Interviewer: The target is an N-acetyltransferase domain-containing protein: MELRRPRLADKKAVLDMMTEFEKFQSPHDGGFWDTENFVYEDWLESNQEQEMGINLPEGWVPAIQLVAFSEKGQAVGFLNLRLRLSNFLLEEGGHIGYSIRPSERGKGYAKETLRQGLQVAKEKNIKKALVTCSVNNPASRAVILANGGIFEDARNGVERYWIEVANE

The starting design is an 80-residue minibinder: MREAIRLAEEYVRKNASPDREYTLEELLGFAFFFRRYARRKGIPEAVRPFARAILEIAEDNRAGRGFSRAELLRELLRRL

A model of the two together, with the target as the first chain:
């Protein structure tokens, strides 16, 4: 599995994943897009703006949009890495939002996606990452704990965990 | 202002499914991508009130539960 920025050549793989999230009516934290009249190239441009901190809505922070690809080149998940914590992100959103496409769940991709996302956070000098899950989401909790999450507290139905990523 | 409100409603009806609930993180996604929609429609001044309203909705949700499209529209239009 490779977690990386999506490229122009990844259009079909990413669209297949987006279509699956829509078909299953599944939440897709860590990735978002306009469903009406979707244009992949515009989505890539939006990702670049988000990472550079250009044209963001007031109160938004720079973030890196990543996609997890299987060894066969299939897009299997999203990860969004926020480079700073806004008030909402400190309370609930955290540094990392992520999700795995419905058909690829239960295969260890979530744990590996978070693991690789933490390596990108380290490269961006985030030494301690906040990662969160709903109190009602034992699968997400297990992924966070498997990546070394240390529980801090719960706020508004969201459990907040810190992960030390500063390791040379 | 009336055009900004109509644009916000139009955007949500076109881009949110009536058949599922949206997480608080996904509400932030609506505001992020609405900025491009508003600019394309020639109403860039709609971005700030839309983003502010989304942040207020997220902050007021003490239960941490998701929102249906109908709930999102109601809460959004109340604040615009």
């Amino acid at each position: 599995m490779e977690l990386r920025r999506p490229r122009l050549a990844d259009k079909k793989a990413v669209l297949d994943m987006m279509t699956e999230f829509e078909k299953f009516q599944s939440p897709h934290d860590g990735g978002f897009w306009d469903t009406e009249n979707f244009v992949y190239e515009d989505w890539l441009e939006s990702n670049q703006e988000q990472e550079m901190g250009i044209n963001l809505p007031e109160g938004w922070v720079p973030a890196i949009q990543l996609v997890a690809f299987s060894e066969k080149g299939q897009a299997v998940g999203f990860l969004n890495l926020r480079l700073r914590l806004s008030n909402f992100l400190l309370e609930e959103g955290g540094h990392i939002g992520y999700s795995i496409r419905p058909s690829e769940r239960g295969k260890g991709y979530a744990k590996e996606t978070l693991r690789q996302g933490l390596q990108v956070a380290k490269e961006k000098n985030i030494k301690k990452a906040l990662v969160t899950c709903s109190v009602n989401n034992p699968a997400s909790r297990a992924v966070i704990l498997a990546n070394g999450g240390i529980f801090e507290d719960a706020r508004n139905g969201v459990e907040r965990y810190w992960i030390e990523v500063a390791n040379e | 202002m009336r055009e900004a409100i109509r644009l916000a409603e139009e955007y949500v009806r076109k881009n949110a499914s009536p058949d599922r609930e949206y997480t608080l993180e996904e509400l932030l996604g609506f505001a992020f991508f609405f900025r491009r929609y508003a600019r394309r429609k020639g109403i860039p001044e709609a971005v700030r009130p839309f983003a502010r309203a989304i942040l207020e909705i997220a902050e007021d949700n003490r239960a941490g539960r998701g929102f249906s499209r109908a709930e999102l529209l109601r809460e959004l239009l109340r604040r615009l």

How does it sit?

Designer: Binder helix 2 runs along the target's F32, W60 and F88 and several acidic residues, with helices 1 and 3 assisting. All structures and binding effects here are computed, not measured. Each mutant is made from the best design so far, the reference.

Interviewer: True or false: A to I at position 51 changes predicted binding very little.

Designer: False; it deteriorates. This helix 3 alanine rests against the target's W60. Isoleucine also reaches target P57, but binder R48 loses its salt bridge to target E58, suggesting that the bulk disturbs its neighbours.

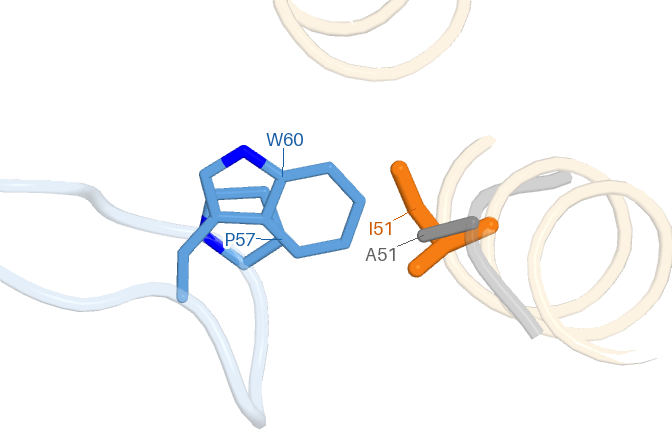
A (gray) to I (orange) at position 51, with target P57 and W60 (blue). Throughout, dashed lines are the polar contacts of just the one model drawn; a bond that most other predictions lack is treated as absent in the text.

Interviewer: If R to Y at position 39 and L to A at position 55 were the only differences, would binding remain the same?

Designer: No, it is predicted to decrease sharply. Position 39 has little contact to lose, whereas shortening L55 removes helix 3 packing against target W60. That may matter, but neither mutation is tested alone.

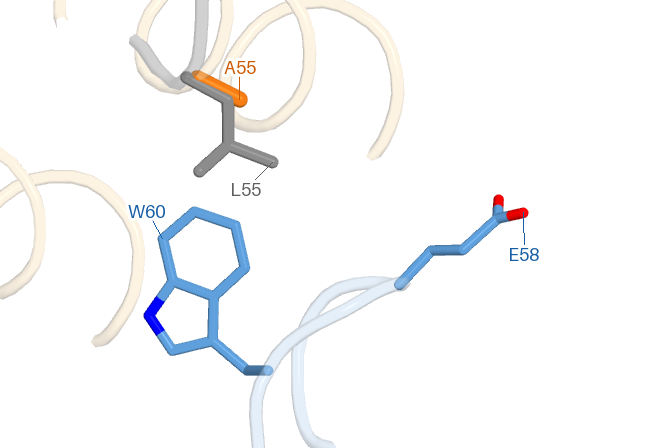
L to A at position 55, with target E58 and W60.

Interviewer: Should I expect G to V at position 29 to leave binding intact, or change it?

Designer: Expect a change, much for the worse. This helix 2 glycine grazes target F32. A branched side chain may not fit, though the mutant cannot be placed reliably.

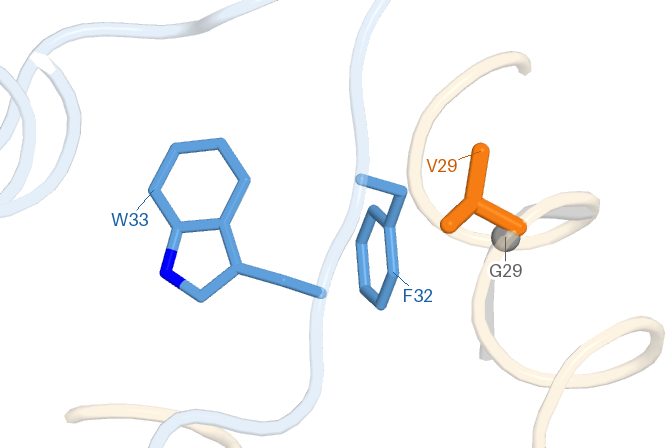
G to V at position 29, overlaid on the reference pose, with target F32 and W33.

Interviewer: Describe the predicted consequence of G to M at position 29.

Designer: Decline. It is steep, even though methionine packs against target F32. Binder R35 loses its packing with target P57. Both replacements suggest that this spot prefers no side chain.

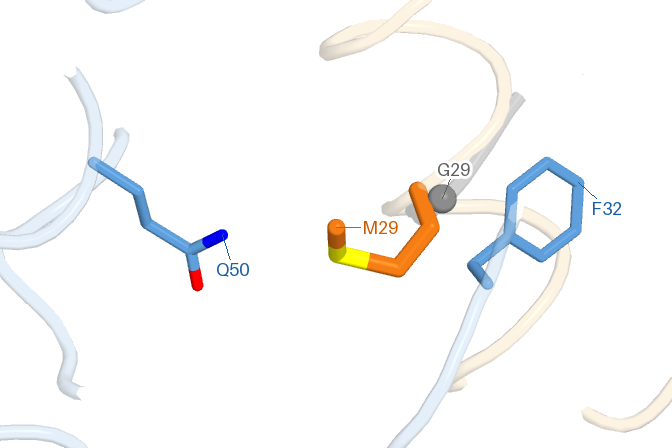
G to M at position 29, with target F32 and Q50.

Interviewer: Predict how affinity shifts with R to M at position 20 and R to K at position 48.

Designer: Downward; predicted affinity drops greatly. Binder loop residue R20 hydrogen-bonds to target H28, and R48 pairs with target E58. Methionine cannot donate that bond and lysine is shorter, but the new arrangement is uncertain, as is each mutation's share.

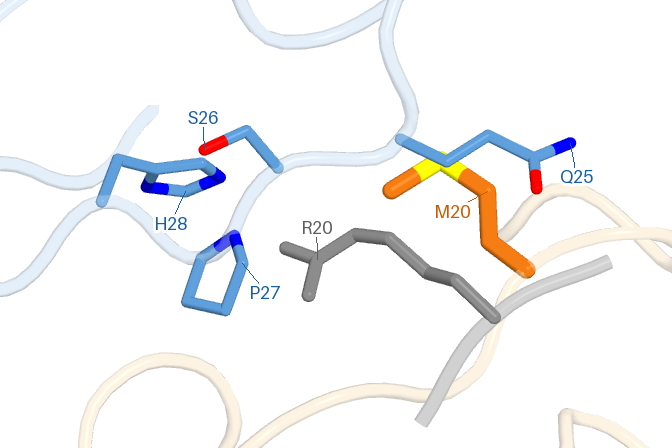
R to M at position 20, with target Q25 through H28.

Interviewer: Say we put in D to Q at position 19 and A to R at position 51. Gain, loss, or no real change?

Designer: A large predicted loss. Position 19 stays peripheral. Arginine at 51 gives up target W60 for P57 and the N55 backbone. Like the isoleucine mutant, this hints that 51 should stay small, though two mutations are involved.

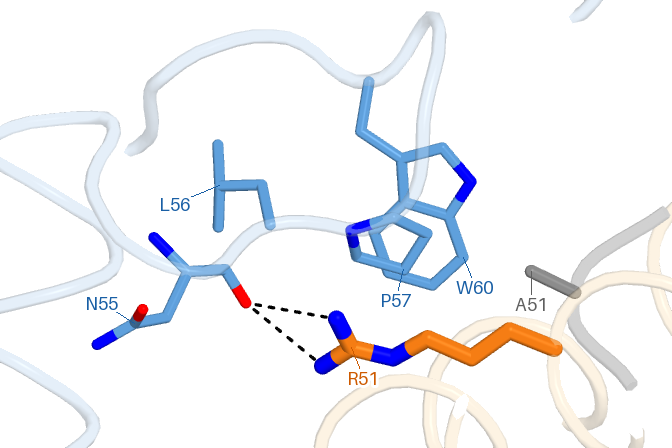
A to R at position 51, with target N55, P57 and W60.

Interviewer: True or false: T to K at position 23 hardly alters predicted binding.

Designer: False; it worsens greatly. The loop threonine packs against target D29 and hydrogen-bonds to it. Lysine forms a salt bridge instead, but both it and binder E25 lack the earlier packing there. Close fit may outweigh complementary charge.

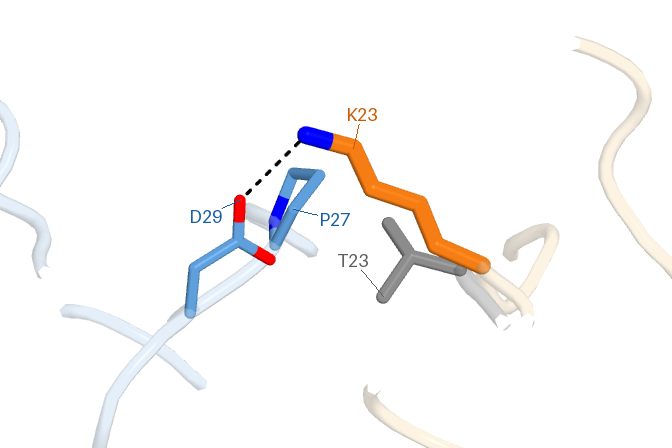
T to K at position 23, with target P27 and D29.

Interviewer: With only K to E at position 14 and R to L at position 62, would binding stay the same?

Designer: No, it is predicted to fall steeply. Position 14, in helix 1, still meets target E36, and 62 still skims target N156. Placing like charges together could hurt, but that mutation is not isolated.

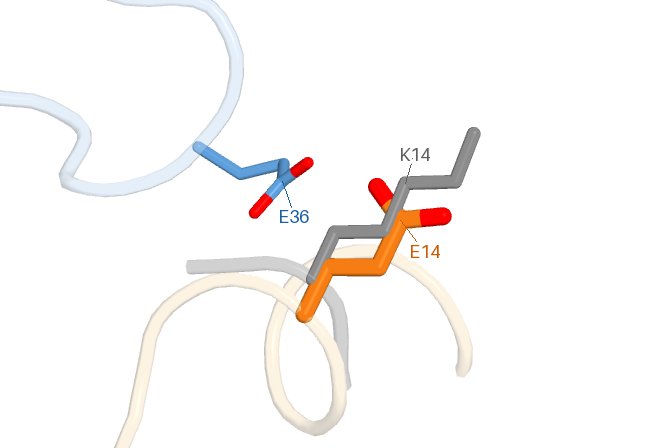
K to E at position 14, with target E36.

Interviewer: Should N to H at position 15 leave binding intact, or change it?

Designer: Change it, far for the worse in the prediction. This helix 1 asparagine hydrogen-bonds to the backbone of target T35 and E36. A ring may not reproduce that geometry, though no dependable structure shows this.

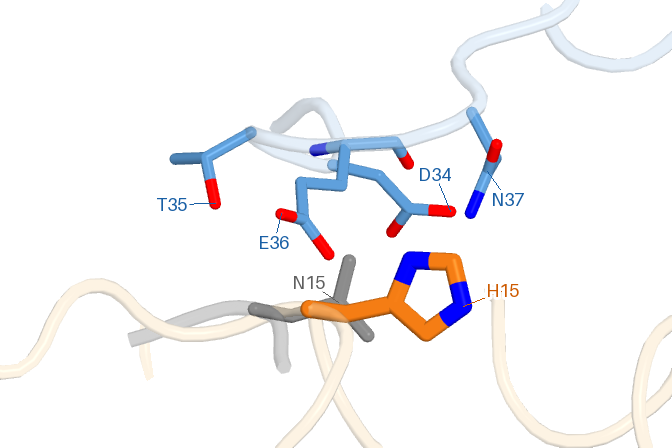
N to H at position 15, with target D34 through N37.

Interviewer: Give me a verdict on the predicted effect of A to E at position 63.

Designer: Improvement. Either loop residue only brushes target N156, so the contacts do not explain it. This mutant becomes the reference.

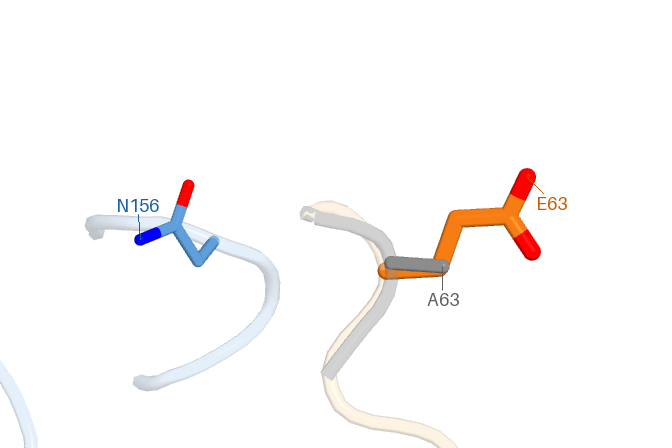
A to E at position 63, with target N156.

Interviewer: Which way does affinity move with F to K at position 33 and E to K at position 63?

Designer: Downward, with a large predicted drop. Binder F33, in helix 2, nestles among the target's F32, W33 and W43, where a charge probably fits poorly. However, the mutant's placement is unreliable, and it also loses the helpful E63.

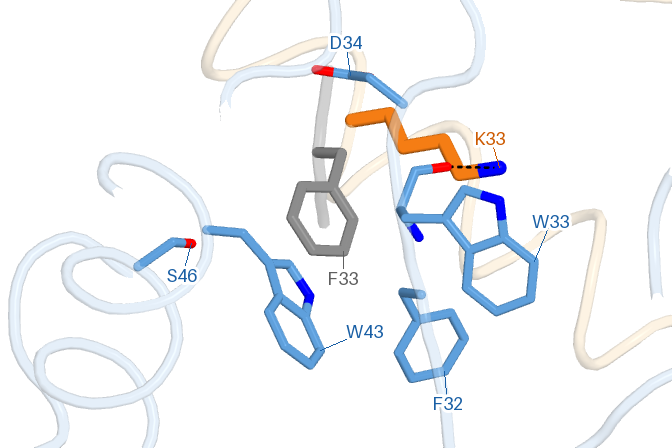
F to K at position 33, with target F32, W33 and W43.

Interviewer: If E to N at position 25 were the only difference, would binding hold steady?

Designer: No, it is expected to decrease. This helix 2 glutamate forms a salt bridge with target R82 and a hydrogen bond with the target's G30 backbone. Asparagine offers just a hydrogen bond to R82, so the charge seems useful despite target D29 nearby.

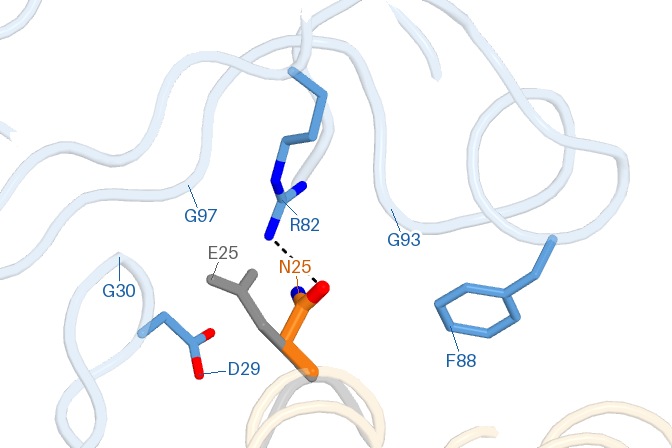
E to N at position 25, with target D29, G30 and R82.

Interviewer: Should I expect E to D at position 25 with F to Y at position 33 to preserve binding, or change it?

Designer: Expect it roughly intact. Aspartate keeps glutamate's contacts. Tyrosine keeps the aromatic packing and adds hydrogen bonds to target W43 and the target's F32 backbone. With no clear net gain, neither is carried forward.

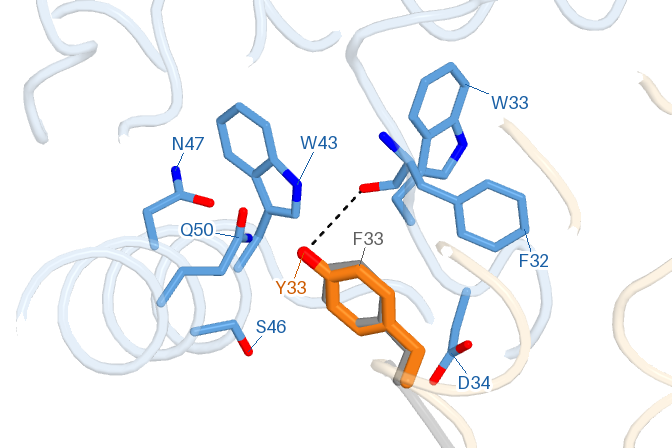
F to Y at position 33, with target F32, W33 and W43.

Interviewer: What is predicted for R to Y at both positions 20 and 35?

Designer: Decline. It is a large one. Binder R20 bonds to target H28, while R35, in helix 2, pairs with target E49. Tyrosine cannot form that salt bridge, but the new contacts are uncertain and the two effects inseparable.

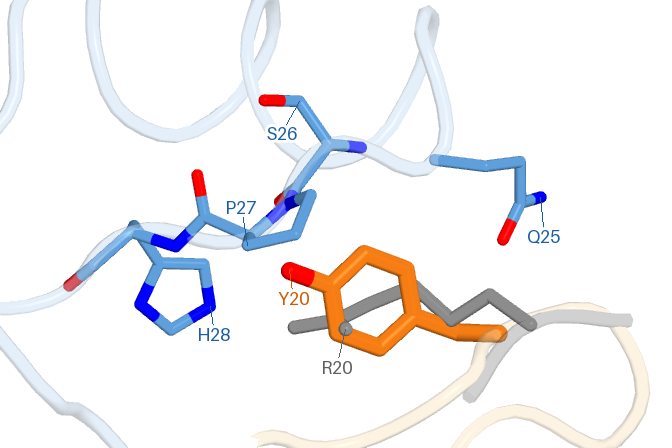
R to Y at position 20, overlaid on the reference pose, with target Q25 through H28.

Interviewer: Predict the direction for A to G at position 31 with A to L at position 58.

Designer: Upward; predicted affinity rises. Glycine eases helix 2's contact with target W60, and binder L28 gains a backbone hydrogen bond to that tryptophan. In helix 3, leucine offers target F88 a larger hydrophobic partner. Either could help, and both are kept.

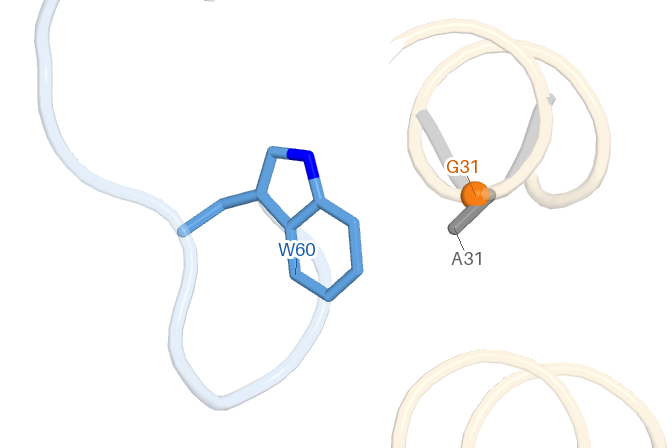
A to G at position 31, with target W60.

Interviewer: Which design is best overall?

Designer: The one carrying G31, L58 and E63, predicted to bind far better than the start: MREAIRLAEEYVRKNASPDREYTLEELLGFGFFFRRYARRKGIPEAVRPFARAILEILEDNREGRGFSRAELLRELLRRL

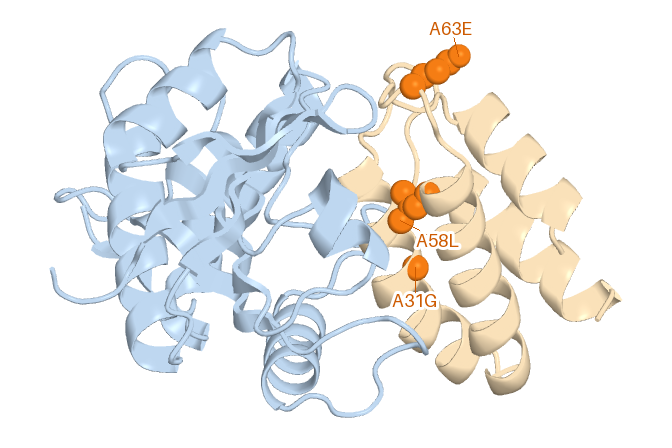
The final complex, with the target pale blue, the binder pale orange and changed side chains as orange spheres.

Interviewer: What does this target want from a binder?

Designer: The predictions favor an aromatic ring at binder position 33 for the target's aromatic cluster, and leucines at 28, 55 and 58 around target W60 and F88. They favor an acid at 25 facing target R82, and compact hydrogen-bonding residues at 15 and 23. The best design also keeps arginine at 20 for target H28, and at 35, 36 and 48 for the target's acids. The predictions argue against bulk at 29 or 51, and against trading a close fit at 23 for a salt bridge.